Student: What is the starting design, and how does it sit on its target?

Tutor: It is a nanobody against a DUF2007 domain-containing protein from Spirochaetota. All structures and binding changes here are computed, and none is confirmed by measurement.

Student: Here is the target: MKTIYSSAFQDDAVVLLSLLHSAGIEGAIMADKMHSMNPLFSFSSMGFDIIVPDEAEEDALALAKDYRERKIKNHP

And the starting nanobody, numbered sequentially rather than by an antibody scheme: QVQLVESGGGLVRTGGSLRLSCAASGSAASGNTRKWYRQAPGLQREWIATILRTGFTYYASSVEGRFTGSRENEETVYLYLNNLEPEDTAVYYCEVLDFRYDVFYWGQGTQVTVSS

Computed backbone of the complex, before any changes:
Amino acid sequence: MKTIYSSAFQDDAVVLLSLLHSAGIEGAIMADKMHSMNPLFSFSSMGFDIIVPDEAEEDALALAKDYRERKIKNHP
Amino acid sequence: QVQLVESGGGLVRTGGSLRLSCAASGSAASGNTRKWYRQAPGLQREWIATILRTGFTYYASSVEGRFTGSRENEETVYLYLNNLEPEDTAVYYCEVLDFRYDVFYWGQGTQVTVSS
């Protein structure tokens, strides 16, 4: 499993997870209550992480980047 | 080193169709996500389509319903351009993401010109 997206907002993570599922990518949201205490990685852990299988990482990163750049917006 | 070659551009009349090809070679290109962009003179580069490793595709709203992406194999993807309009005139680029370094590679592009 790989983390491919982090957000401070659950609804943001839920939207991207919905897009990943529509593309056939299995994923889950992890609410990381403890990783934000590590100062080396506090920027990369913002409360809600999306994890995907290792084999889906490339496609998930591509979709996440397009989503972050506001190129796609779908709500379930 | 990744080499991307776009081809299939040309001059076509409004309402016409073209098929663009993107062929990739090198260690990072085979089996990777491909993206199509276009750039008209004086404008910023515009994303138009993404073709995932699995073949799943999605499009910018400006081209959805008119353009279709497909993956032929690990090396080659196509972009079918239908119902072309003068506003589609641009150089079309294929891009690959090397996700290990968050670095994009793209080729020289292929010119598409749509006449009135």

Tutor: It sits mainly along an acidic target helix. In CDR1, T33 hydrogen-bonds to target D59 and K35 forms a salt bridge with target D66. In CDR2, T50 and Y58 hydrogen-bond to that same D66, R53 pairs with target E58, and F56 rests on target S22 and A23. In CDR3, F99 lies against target E57, E58 and L61. Mutations are always in the binder, and each mutant is built on and compared with the incumbent, the best design so far.

Student: How would you classify predicted binding with Y58D and F99L: increased, decreased or unchanged?

Tutor: Sharply decreased. Y58 in CDR2 packs against target L63, D66 and I72, and F99 covers the other end of that helix. With both rings gone, no reliable pose emerges, and the blame cannot be divided.

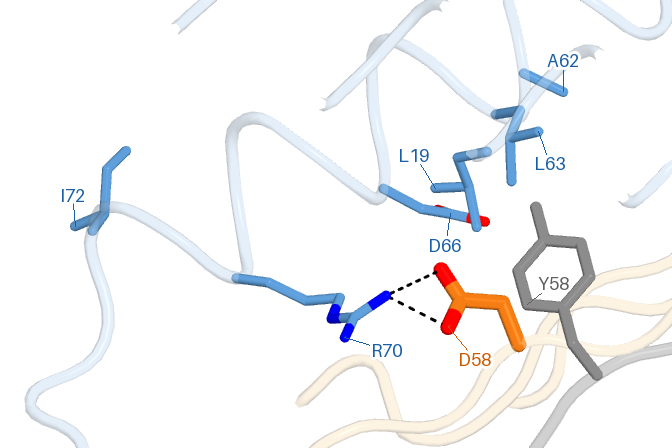
Y58D near target L63, D66 and I72, with the old side chain gray, the new one orange and target residues blue. Here and below, any dashes link polar atoms that lie close in one sampled model; the text counts only contacts that most of the models share.

Student: Quick check on Y58G with F104Y: gain, loss or wash?

Tutor: A large predicted loss, with no dependable pose. Glycine removes Y58's ring and hydroxyl, while F104 in CDR3 only grazes target K65. That makes Y58G the likelier cause, though it isn't isolated.

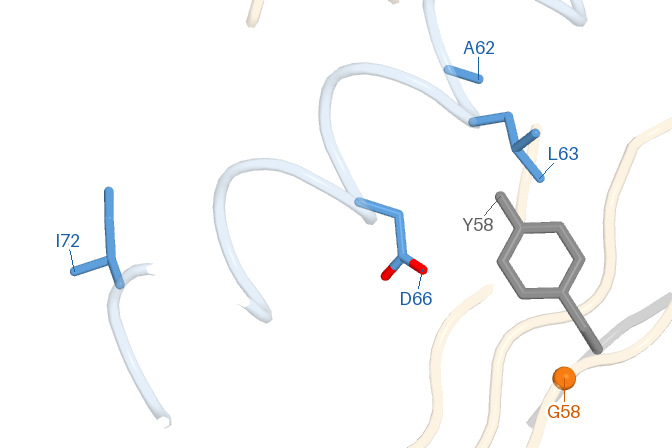
Y58G beside target L63, D66 and I72.

Student: Does F56N strengthen or weaken the complex?

Tutor: It is predicted to weaken it greatly, leaving the pose uncertain. Target S22 and A23 are small, and probably suit a broad, flat ring better than a short polar amide.

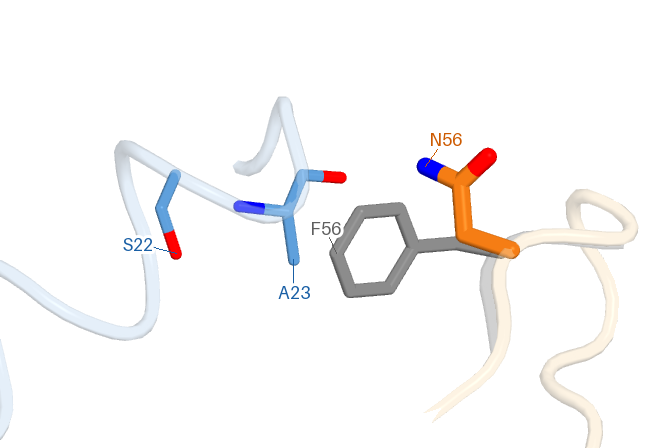
F56N, laid onto the earlier design's pose, by target S22 and A23.

Student: Is complex formation favored or disfavored by F56I with F99H?

Tutor: Strongly disfavored in the model, which cannot place the binder convincingly. Isoleucine is hydrophobic but lacks F56's flat face, and histidine offers target L61 a smaller, more polar ring. Either could matter.

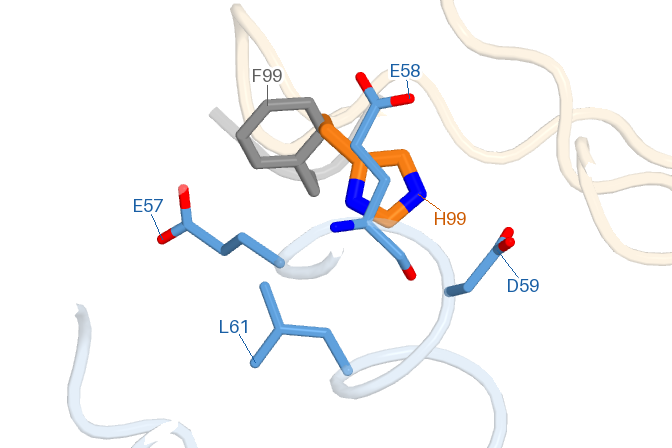
F99H, laid onto the earlier design's pose, by target E57, E58 and L61.

Student: What happens to binding with L97W and F99Y?

Tutor: It is expected to rise greatly, and this becomes the incumbent. L97 in CDR3 has no steady contact, whereas tryptophan reaches target L61, A62 and K65. Y99 keeps phenylalanine's partners. Binder T33 trades its hydrogen bond to target D59 for packing there and a backbone bond to target E58. The indole plausibly buries uncovered helix surface, but the mutations share the credit.

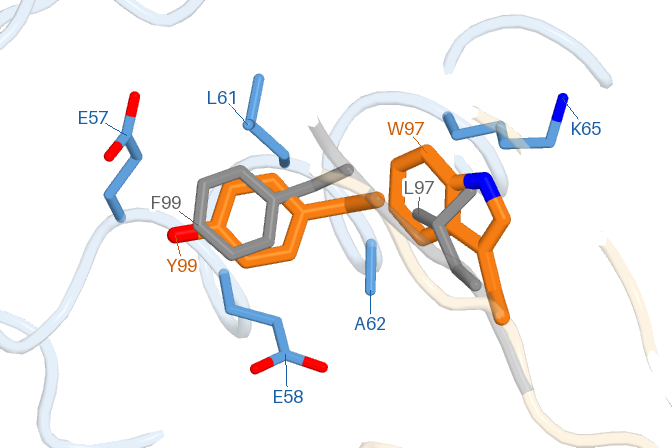
L97W and F99Y against target E57, E58, L61, A62 and K65.

Student: How do you classify L52I with Y58F?

Tutor: Predicted binding is decreased. In CDR2, I52 adds target L63 to leucine's contact with target D59. F58 spreads onto target L19, Y67 and R70 but leaves I72 and cannot hydrogen-bond to D66. Hydrogen bonds appear elsewhere, yet binder R53 loses its salt bridge to target E58. The lost polar links may outweigh the wider packing.

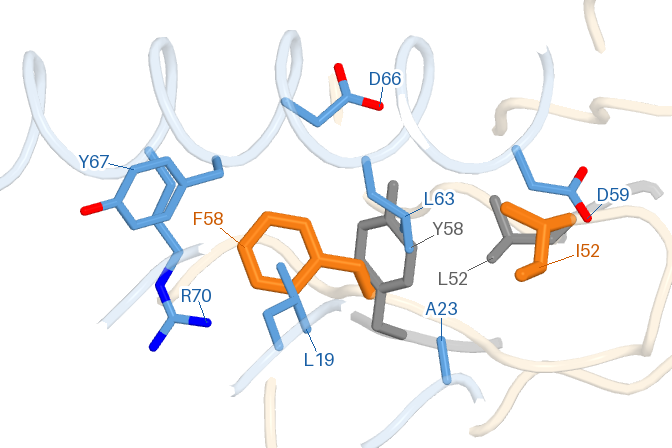
L52I and Y58F among target L19, D59, L63, D66, Y67 and R70.

Student: Gain, loss or wash for L52Y with T54Y?

Tutor: A heavy predicted loss, without a trustworthy pose. In CDR2, L52 rests on target D59 and T54 just brushes it, so bulky rings may crowd this spot.

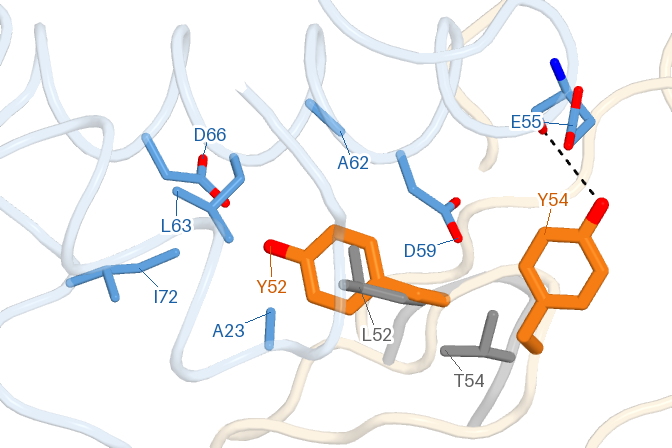
L52Y and T54Y near target A23, D59 and L63.

Student: Does T33R strengthen or weaken the complex?

Tutor: It weakens it, by prediction. T33 packs against target D59 and A62 and makes a backbone bond to target E58; arginine keeps only A62. Despite the nearby acids, no salt bridge forms, perhaps because the space suits something compact.

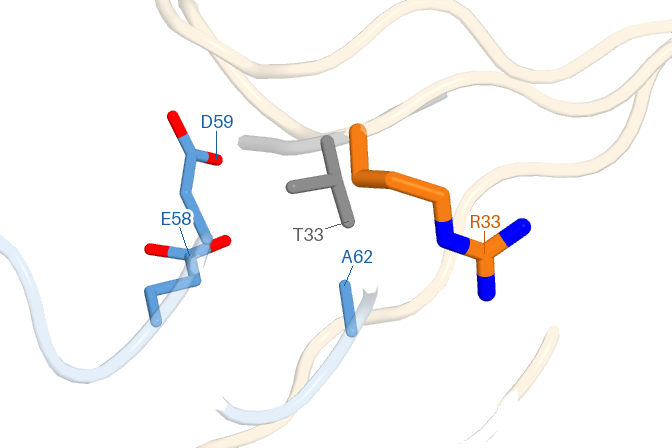
T33R beside target E58, D59 and A62.

Student: Is the complex favored or disfavored by W97Y with Y99F?

Tutor: Disfavored, the model says. Y97 gives up tryptophan's hold on target L61, A62 and K65 and merely grazes target E58. F99 retains only E58. Both leave L61, which may explain the decline.

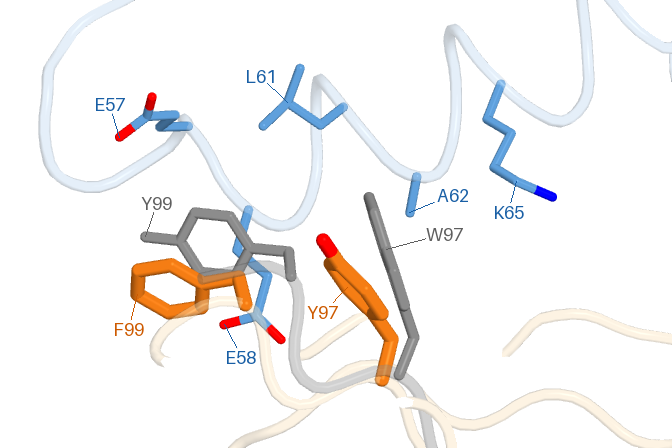
W97Y and Y99F near target E57, E58, L61, A62 and K65.

Student: What happens with L52F and Y99R?

Tutor: Binding is expected to fall steeply, and no clear pose remains. A ring may be too large where L52 meets target D59. Arginine could complement target E57 and E58, but sacrifices the ring against target L61. Their effects can't be separated.

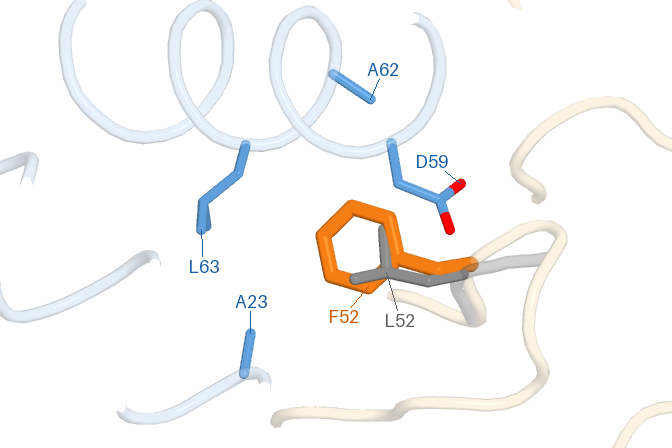
L52F near target D59, A62 and L63.

Student: Increased, decreased or unchanged for T50L with Y99L?

Tutor: Greatly decreased in the prediction, with the pose unresolved. L50 cannot make threonine's hydrogen bond to target D66, and L99 has no aromatic face, so both ends of the interface may suffer.

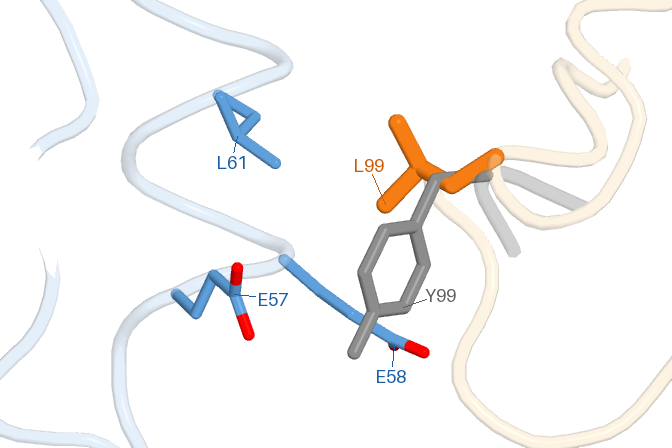
Y99L beside target E57, E58 and L61.

Student: And Y99V alone: gain, loss or wash?

Tutor: A predicted loss. Valine still touches target E58 and L61 but no longer E57, presumably being too short. Binder K35 also comes close to the like-charged target K71.

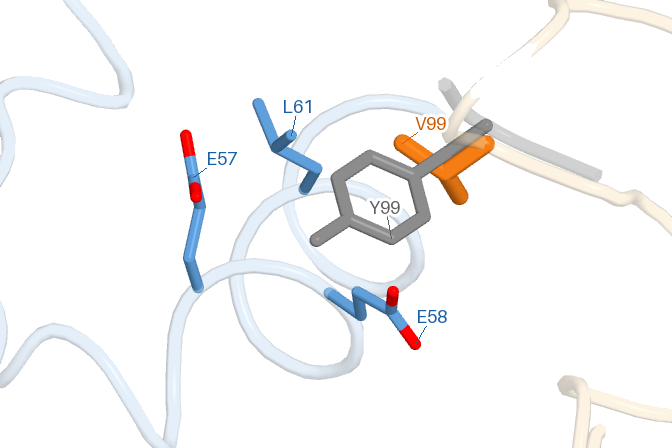
Y99V beside target E57, E58 and L61.

Student: Do Y58V and Y99Q strengthen or weaken the complex?

Tutor: They are predicted to weaken it severely, and no credible pose is found. Valine cannot hydrogen-bond to target D66, and glutamine offers target L61 little hydrophobic surface. Again both rings go together.

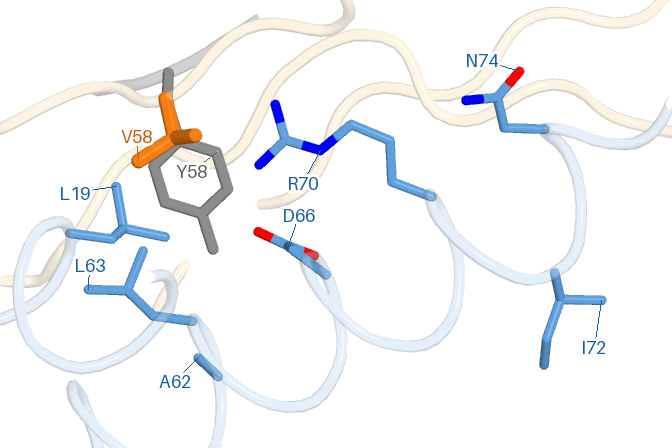
Y58V near target L63, D66 and I72.

Student: Is complex formation favored by Y99D?

Tutor: It is strongly disfavored in the model, with no settled pose. Aspartate replaces the ring with a negative charge where target E57 and E58 lie. Repulsion would explain why it fares worse than valine.

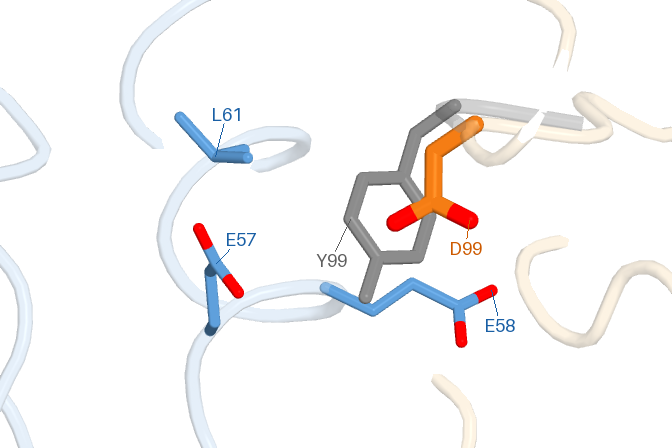
Y99D by target E57, E58 and L61.

Student: What happens with N32Y and T54N?

Tutor: Binding is predicted to go up, giving a new incumbent. Position 32 in CDR1 only skims target E58, before and after. N54, however, hydrogen-bonds to the backbone of target A23 and uses its own backbone to bond to target D59, which threonine scarcely reached. Binder T33 swaps packing on D59 for a hydrogen bond, and binder R53 loses its bond to the backbone of target E55. The contacts point toward N54, without isolating it.

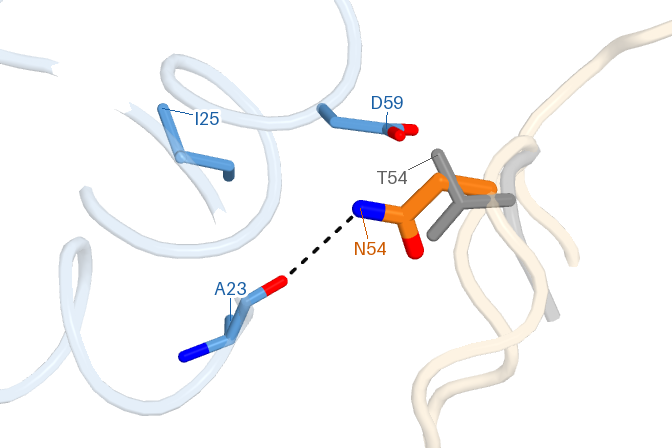
T54N beside target A23, I25 and D59.

Student: How do you classify Y58D by itself?

Tutor: Computed binding is decreased. Aspartate gains a salt bridge to target R70 but gives up packing on target L63 and D66, plus the hydrogen bond to D66. The charge pair apparently doesn't repay that.

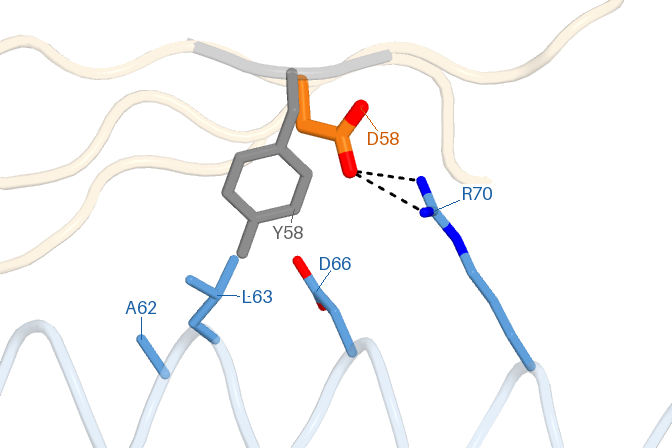
Y58D near target L63, D66 and R70.

Student: Gain, loss or wash for T33P?

Tutor: A predicted gain, and it becomes the incumbent. Threonine's hydrogen bonds to target E58 and D59 disappear, but proline packs against both and still meets target A62. Its compact ring probably fits snugly and may stiffen CDR1.

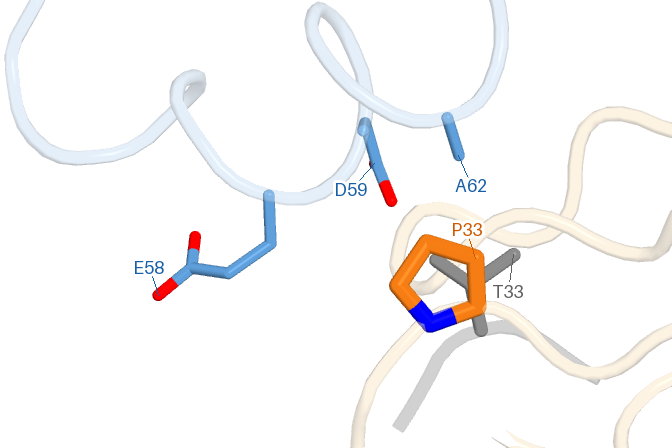
T33P against target E58, D59 and A62.

Student: Does Y58P strengthen or weaken the complex?

Tutor: The prediction is that it weakens it. Proline hardly reaches target L63 and loses target D66 altogether. Binder L52 picks up packing on L63, and binder R53 on target D59, apparently without compensating.

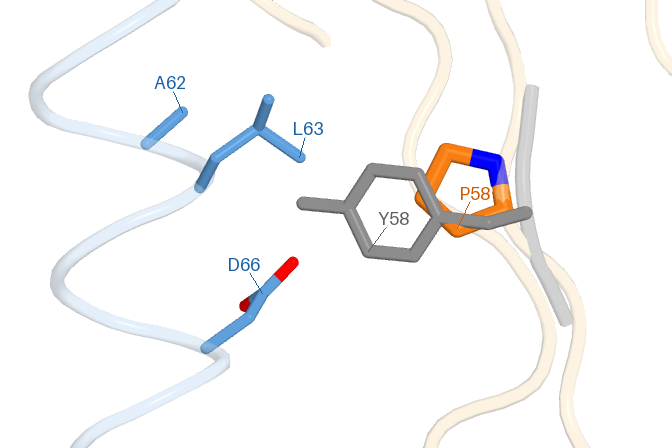
Y58P near target A62, L63 and D66.

Student: Is the complex favored or disfavored by Y58D with W97Y?

Tutor: Strongly disfavored, as modelled. D58 loses tyrosine's contacts and only brushes target R70, while Y97 keeps target K65 but loses L61. Binder L52 gains target L63, but binder Y99 loses a hydrogen bond to target E57. The drop exceeds that of Y58D alone, suggesting tryptophan matters, though the incumbents differ.

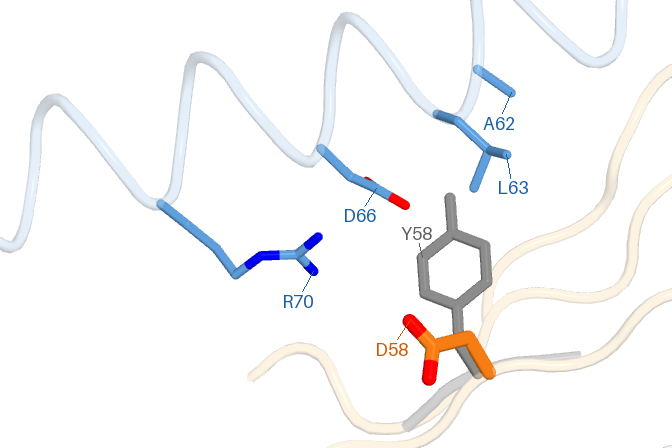
Y58D beside target L63, D66 and R70.

Student: Which design comes out best overall?

Tutor: The one carrying N32Y, T33P, T54N, L97W and F99Y. It is predicted to bind far better than the start, with a confidently modelled interface: QVQLVESGGGLVRTGGSLRLSCAASGSAASGYPRKWYRQAPGLQREWIATILRNGFTYYASSVEGRFTGSRENEETVYLYLNNLEPEDTAVYYCEVWDYRYDVFYWGQGTQVTVSS

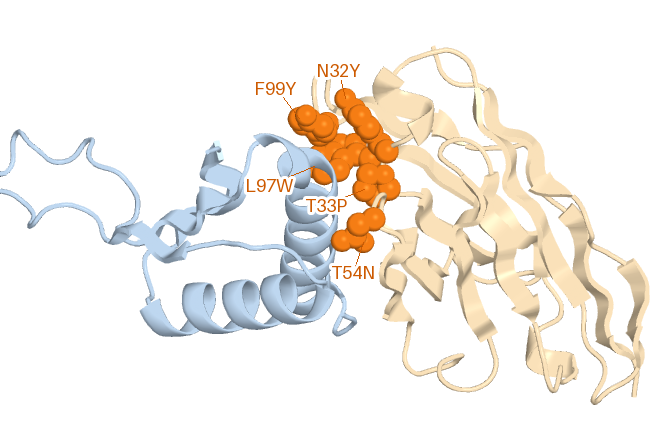
The final complex, with the target pale blue, the binder pale orange and side chains that differ from the start as orange spheres.

Student: So what does this target want from a binder?

Tutor: The predictions favor aromatic cover along its helix: tryptophan at binder 97 over target L61 and K65, tyrosine at 99 against target E57, E58 and L61, and tyrosine at 58 over target L63 and D66. Phenylalanine at binder 56 suits target S22 and A23.

Near target D59, they favor modest side chains: proline at binder 33, leucine at 52 and asparagine at 54, the last introduced together with binder Y32, which ends up against target E58. The best design also keeps polar links from binder K35 and T50 to target D66, and from binder R53 to target E58.

They argue against shrinking the aromatics, placing an acid at binder 99 or arginine at 33, and probably against bulky rings at 52 and 54. Even on this acidic surface, fit seems to count for more than added charge.